A binder to this site on bacterial ribosome-binding factor A has to satisfy a chemically mixed surface. Its strands and loops set acidic and basic side chains among tyrosines and exposed backbone, with helices on either side. Covering such a surface strips water from polar groups, so the binder must offer them new partners while fitting closely against the nonpolar parts.

Target sequence: MNGCSRVKRVGSLLRREISLVLRDRVKDPRVREVVVTGVDVSEDLRYARAYVSVMGSPQEQRDAIEGLNRASRFIRAELGRRLRIRRIPEIAFLRDTSFEYGAYIEELLRRVRGGG

Starting nanobody sequence: DVQLVESGGGLVQPGGSLRLSCAASGFTSSTGAMGWFRQAPGKEREFIGAIRLSSGTTYYAVSEKGRFTISRDNSKNTLYLQMNSLRPEDTAVYYCAAQTRFNPITMNSERYWYWGQGTLVTVSS

This is the structural model for those sequences.
Amino acid sequence: MNGCSRVKRVGSLLRREISLVLRDRVKDPRVREVVVTGVDVSEDLRYARAYVSVMGSPQEQRDAIEGLNRASRFIRAELGRRLRIRRIPEIAFLRDTSFEYGAYIEELLRRVRGGG
Amino acid sequence: DVQLVESGGGLVQPGGSLRLSCAASGFTSSTGAMGWFRQAPGKEREFIGAIRLSSGTTYYAVSEKGRFTISRDNSKNTLYLQMNSLRPEDTAVYYCAAQTRFNPITMNSERYWYWGQGTLVTVSS
Repeated sequence: MNGCSRVKRVGSLLRREISLVLRDRVKDPRVREVVVTGVDVSEDLRYARAYVSVMGSPQEQRDAIEGLNRASRFIRAELGRRLRIRRIPEIAFLRDTSFEYGAYIEELLRRVRGGG
Repeated sequence: DVQLVESGGGLVQPGGSLRLSCAASGFTSSTGAMGWFRQAPGKEREFIGAIRLSSGTTYYAVSEKGRFTISRDNSKNTLYLQMNSLRPEDTAVYYCAAQTRFNPITMNSERYWYWGQGTLVTVSS
């Protein structure tokens, strides 16, 4: 087994499986429209950060993140029933802020291309 | 378990050069990245650059193009930042950081799981 790919493998697995649990098992309408955009895990695989994209006002986004984190133990338990891995990491949900970098990244790319 | 320790900071004259080191222990992931950030007093933390561990590909902030070089010694699990043509504006605390999984928006500090304590670089006459 390749030990140096464990973090990537578990992260990818969790992204997919958390997405399914949210879609299939979580009834709260505030979290039904979230998209899991990535999952990072700690080096020891004990902790995971699940990044989500949330539509809505800033308050709706905060509420969704709070709701996801309140449901984290339930989600972890559901993952335990679905997955045959030794330990399911503890999960924290955070808002994906990548879109906040999008315009900045486009500006940087325009400058690099122009400065060339 | 994971620890990042920066060293090599100090006082340097304008136009001078300095090499910072970051020794990583407990961090064995090859699927992530390591990077450098800095923070001047009263300012927000600023991305300098990063290296993707699986490929060796380097990424730099546009403002740092040509003056700073990131490299890594795979055998020692050590990240380097070579800084040339230093200016007073480069005075800051420099931080080493690591991602366990590579994120292509390398400047996004929230995606770095581990951080060092920082090393102070002062550029002054």

Residues are numbered sequentially along each chain, not by an antibody convention. All structures here are computer models, and every effect on binding is predicted from them, not measured. Each mutant is made from the working design, the best one so far, and compared with it.

## Mutant 1: T31M

Following T31M, in CDR1, the binder is predicted to bind far less tightly. Threonine rests against target K8, whereas the methionine mutant has no reliable placement on the target. The longer, nonpolar side chain may fit poorly beside that lysine.

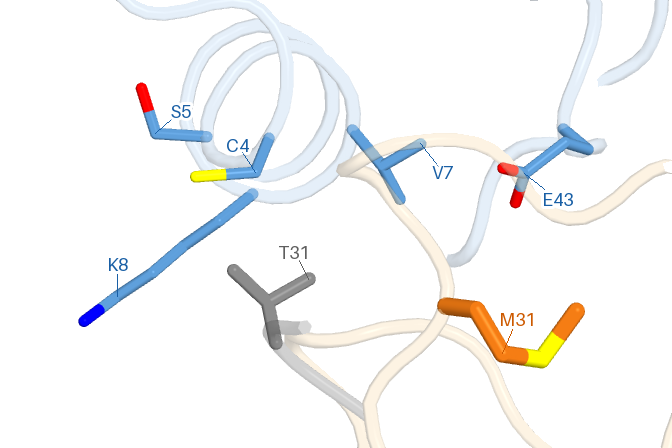
T31M laid onto the working design's pose, with the old side chain gray, the new one orange, and target C4, S5, V7, K8 and E43 blue. In every panel, a dashed line is a polar contact in that particular model; only those that persist from model to model count as bonds in the text.

## Mutant 2: R111L

R111L, in CDR3, is likely a major setback. Arginine lies against target Y51 and forms a salt bridge with target D96. Leucine lacks arginine's charged, hydrogen-bonding tip, which may be why its complex cannot be modelled with confidence.

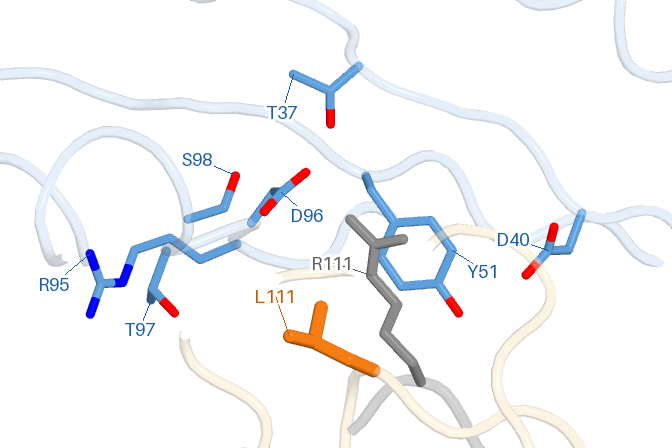
R111L with target D40, Y51 and D96.

## Mutant 3: R101H

R101H, in CDR3, appears to improve predicted binding greatly. Arginine hydrogen-bonds to target S12 and the backbone of target V39. Histidine instead nestles against target V7, D40 and V41 and bonds to the V41 backbone. Its compact ring plausibly suits a spot that offers both packing and a polar partner. This mutant becomes the working design.

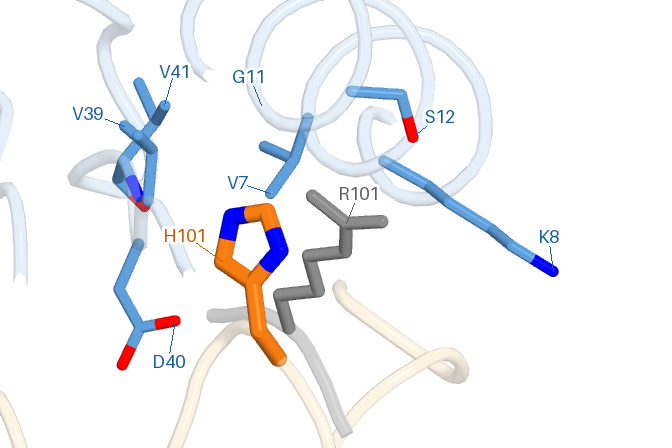
R101H with target V7, S12, V39, D40 and V41.

## Mutant 4: I105W

In a word, the prediction for I105W is worse, and by a wide margin. This CDR3 isoleucine sits against Y101 and I105 of the target. Tryptophan meets target S98 and G102 instead, and the binder shifts, its E110 backbone gaining a hydrogen bond to target R49. The bulky ring may be too large for the original fit.

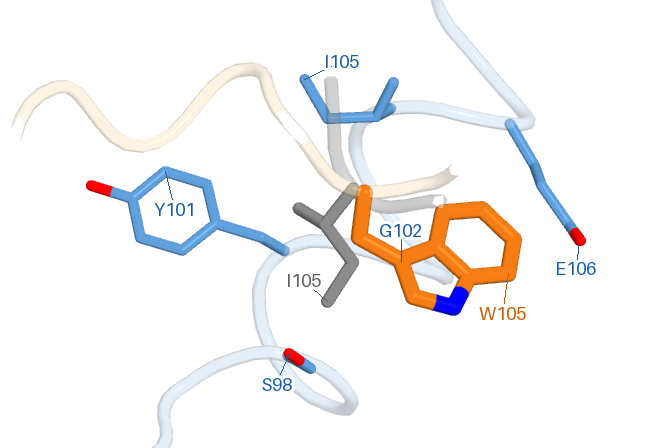
Binder swap I105W with target S98, Y101, G102 and I105.

## Mutant 5: R111I

As a result of R111I, predicted affinity falls sharply. In the current working design, R111 still touches target Y51, but its salt bridge is to target D40. Isoleucine yields no trustworthy pose, probably because a short, branched hydrocarbon cannot engage that acid.

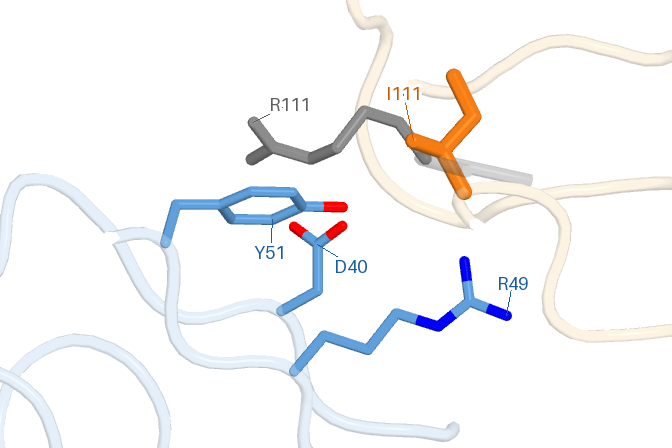
R111I with target D40, R49 and Y51.

## Mutant 6: I105Y

With I105Y, the binder is expected to hold the target much less tightly. Tyrosine keeps isoleucine's contacts with target Y101 and I105 and adds target S98 and G102. Elsewhere, binder T31 gains a hydrogen bond to target S5, binder V62 meets target L108, and the binder's E110 backbone bonds to target R49. However, binder H101 loses its bond to the target V41 backbone. That loss may outweigh the gains, a reminder that more contacts need not mean a better interface.

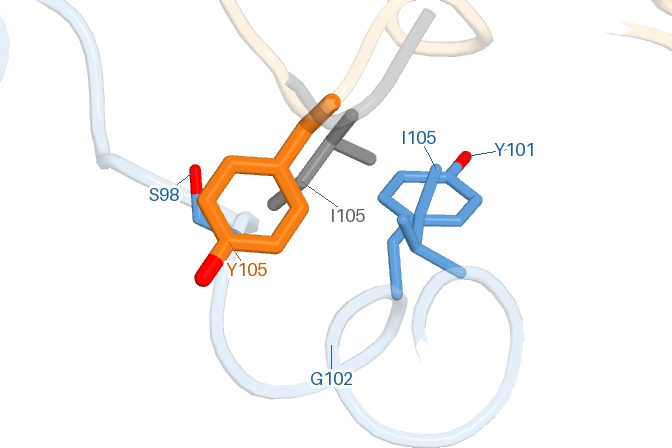
Binder swap I105Y with target S98, Y101, G102 and I105.

## Mutant 7: T31D

T31D is likely an improvement. Aspartate leans on target K8 just as threonine does, so the contacts alone do not explain the gain. A short, negative side chain may simply complement the positive lysine better. The swap joins R101H in the working design.

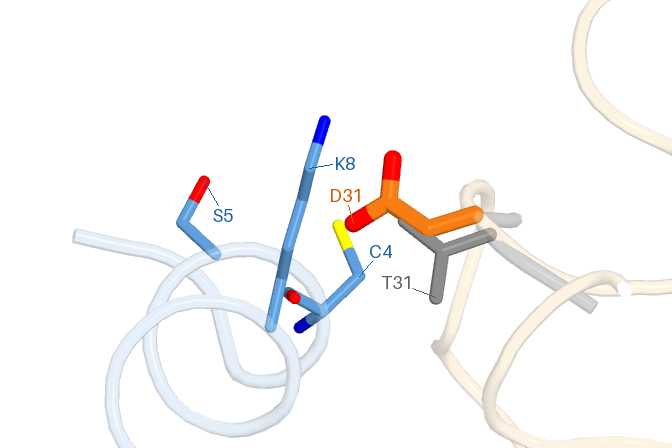
T31D with target C4, S5 and K8.

## Mutant 8: R111Q

R111Q appears to impair modelled binding severely. Where arginine engages target D40 and Y51, glutamine leaves the binder's position uncertain. It can hydrogen-bond but cannot form a salt bridge, which suggests that polarity alone is not enough.

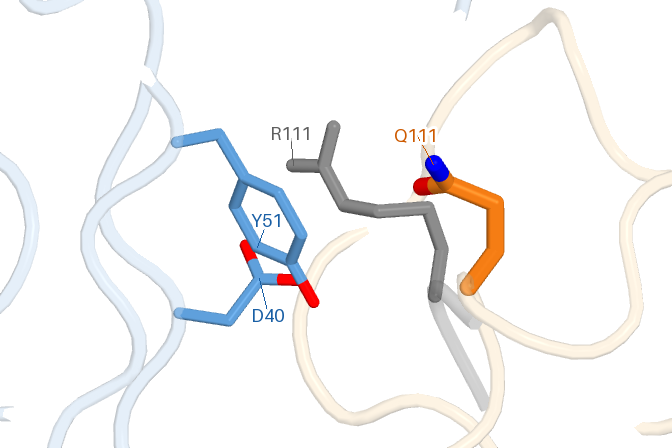
R111Q laid onto the working design's pose, with target D40 and Y51.

## Mutant 9: M107L

The computed verdict on M107L, in CDR3, is much worse. Methionine lies across target Y101, Y104 and I105, while leucine touches target Y101 and L109. New contacts from binder F47 to target L109 and binder I105 to target S98 do not compensate. Methionine's flexible, unbranched chain may follow this nonpolar surface more closely.

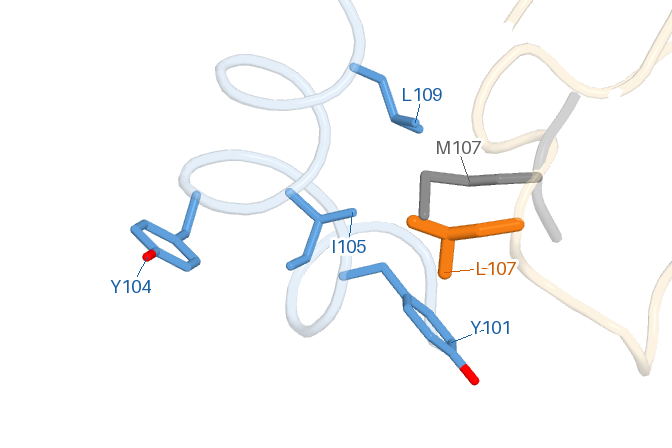
M107L with target Y101, Y104, I105 and L109.

## Mutant 10: N108S

N108S, in CDR3, brings a steep drop in predicted affinity. Asparagine hydrogen-bonds to target T97 and rests on target Y101. Serine, though also polar, may be too short to do the same, and no dependable complex emerges.

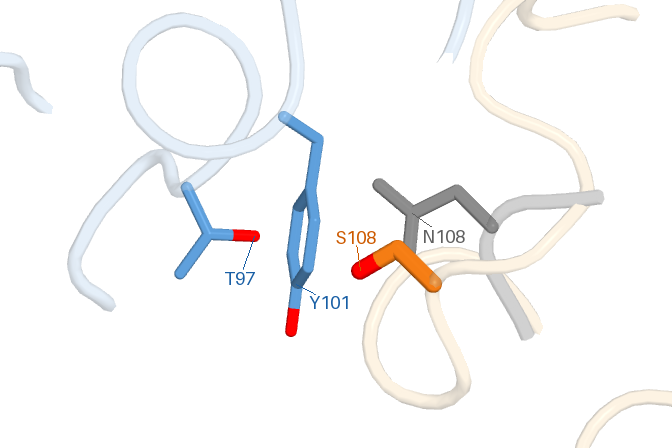
N108S with target T97 and Y101.

## Mutant 11: R111K

Following R111K, the binder is predicted to bind far more weakly. Lysine keeps the positive charge, yet the mutant has no convincing pose. The likely inference is that arginine's flat guanidinium group and reach matter, letting it pair with target D40 while lying against target Y51.

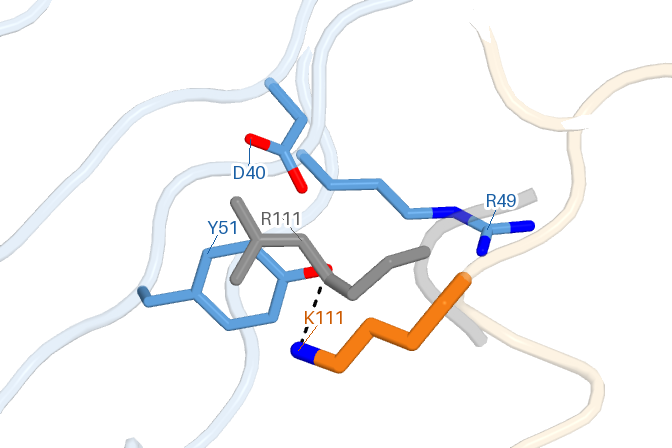
R111K with target D40, R49 and Y51.

## Mutant 12: M107N

M107N is likely a serious setback. Methionine's neighbours, target Y101, Y104 and I105, offer mostly nonpolar surface. A short, polar amide is presumably a poor match for them, and the binder can no longer be placed reliably.

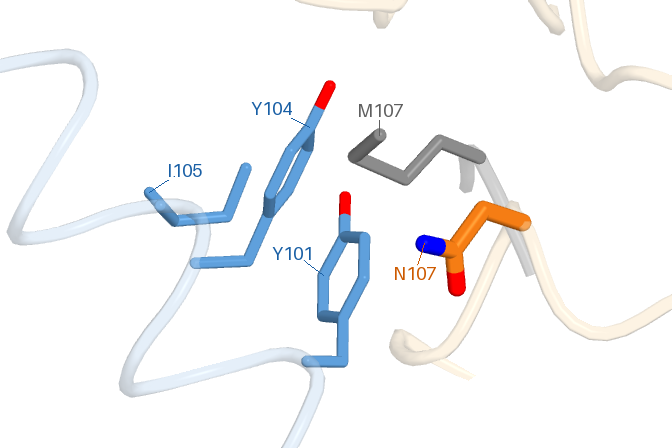
M107N with target Y101, Y104 and I105.

## Mutant 13: S109R

S109R appears to have essentially no effect on predicted binding. Serine and arginine both only graze target Y101, so this CDR3 position seems to have room for a larger residue but little to offer it. The working design keeps serine.

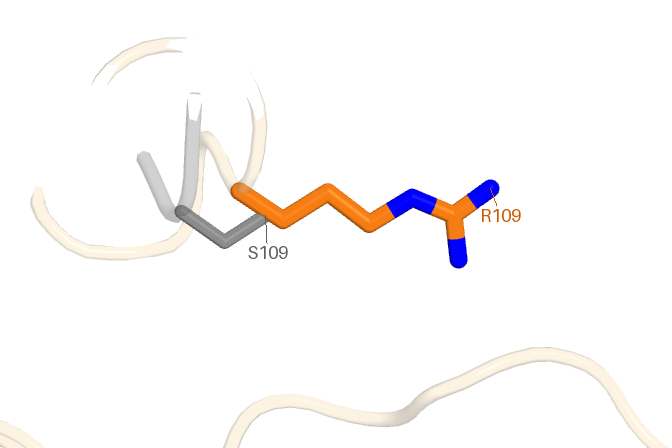
S109R, with no target residue close enough to be drawn.

## Mutant 14: Y112E

Put briefly, Y112E is predicted to be far worse. This CDR3 tyrosine merely brushes target R49, so its contacts do not explain why glutamate leaves the pose unresolved. The ring may help shape the binder's own loop.

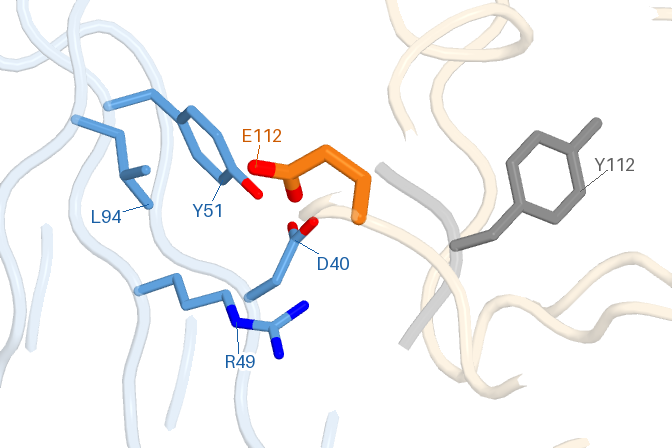
Y112E laid onto the working design's pose, with target D40, R49, Y51 and L94.

## Mutant 15: W113K

As a result of W113K, in CDR3, computed affinity decreases greatly. Tryptophan spreads over target D40, V41, S42, Y47, A48 and R49. The lysine mutant finds no clear binding position, probably because a slender chain cannot cover that patch and brings positive charge near target R49.

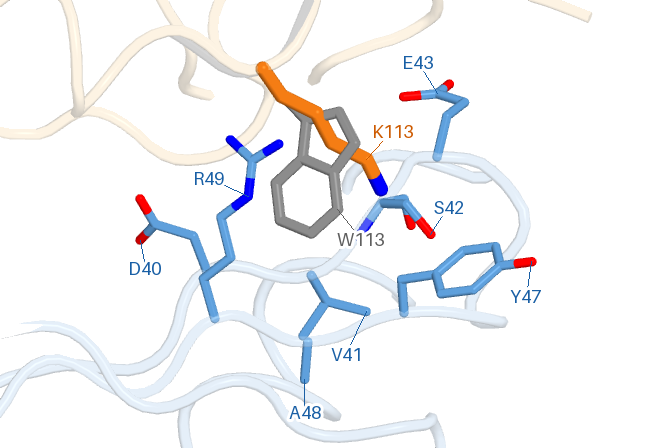
W113K laid onto the working design's pose, with target D40, V41, S42, Y47, A48 and R49.

## Mutant 16: Y114F

After Y114F, in CDR3, the binder is expected to bind much less tightly. Tyrosine presses against target E43 and hydrogen-bonds to its backbone. Phenylalanine lacks only the hydroxyl, yet the modelled complex becomes unreliable, suggesting that this bond is an important anchor.

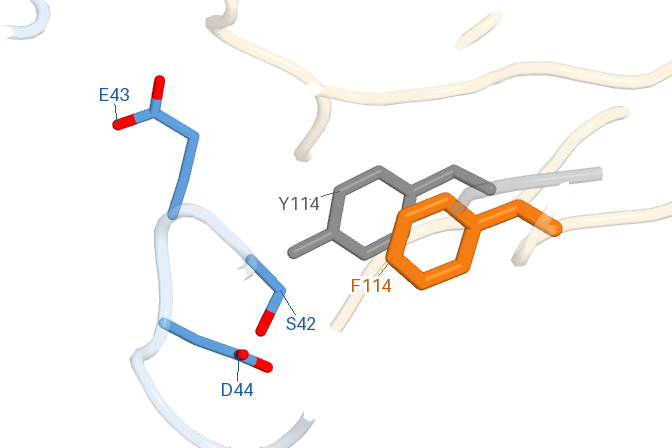
Y114F with target S42, E43 and D44.

## Mutant 17: E110Q

E110Q, in CDR3, is likely a change for the better. Glutamate bonds through its backbone to target Y51. Glutamine keeps that bond, packs against the same tyrosine, and hydrogen-bonds to target T97 and the target R95 backbone. Meanwhile, binder I105 gains contact with target S98, and binder N108 loses its bond to target T97. Unlike a carboxylate, an amide can donate hydrogen bonds, which may explain the gain. The swap enters the working design.

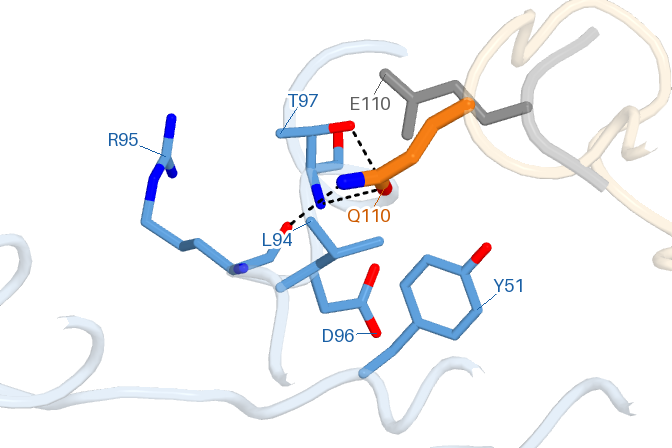
E110Q with target Y51, R95, D96 and T97.

## Mutant 18: F27S

F27S, in CDR1, appears to impair predicted binding. Both residues hardly reach target E43, but other contacts change. Binder T28 loses its hydrogen bonds to E43, binder D31 leaves target K8, and binder D1 approaches the like-charged target D44, although binder T100 gains packing against target V41 and S42. Phenylalanine may brace CDR1 from within, and it stays.

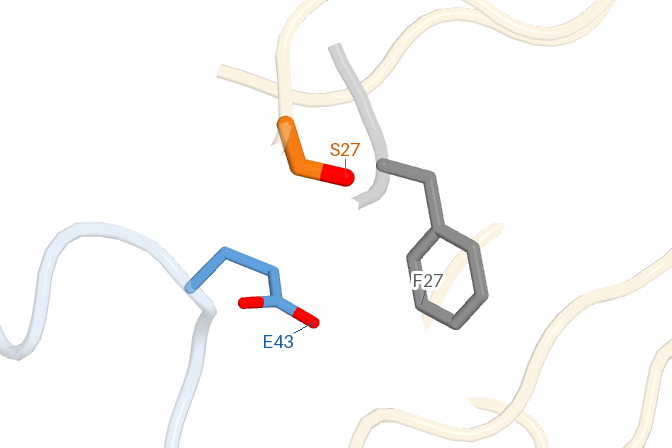
F27S with target E43.

## The final design

The best design in the series is T31D+R101H+E110Q, predicted to bind far better than the start and modelled with a confident interface.

Final sequence: DVQLVESGGGLVQPGGSLRLSCAASGFTSSDGAMGWFRQAPGKEREFIGAIRLSSGTTYYAVSEKGRFTISRDNSKNTLYLQMNSLRPEDTAVYYCAAQTHFNPITMNSQRYWYWGQGTLVTVSS

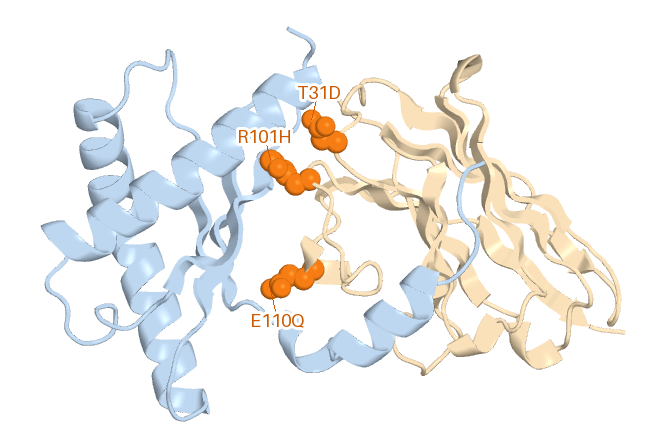
The whole final complex, with the target pale blue, the binder pale orange, and the side chains of T31D+R101H+E110Q as orange spheres.

## What this target wants

The predictions favor an interface carried mainly by CDR3. Against the target's strands, they favor a compact histidine at binder position 101, a neutral amide at 110, arginine specifically at 111 and a broad tryptophan at 113. Around target Y101, they prefer the binder's nonpolar I105 and M107, together with the amide of N108. Target E43 is held by the hydroxyl of binder Y114 and by T28 and S29 in CDR1, while a short acid at binder position 31 suits target K8.

The swaps to avoid, by these predictions, include large aromatics at binder position 105, leucine or asparagine at 107, and methionine at 31. Even conservative swaps such as R111K and Y114F are costly. Nor does slight contact make a position free to change: binder S109 tolerates arginine, but F27 and Y112 are best kept, perhaps because they support the loops that meet the target.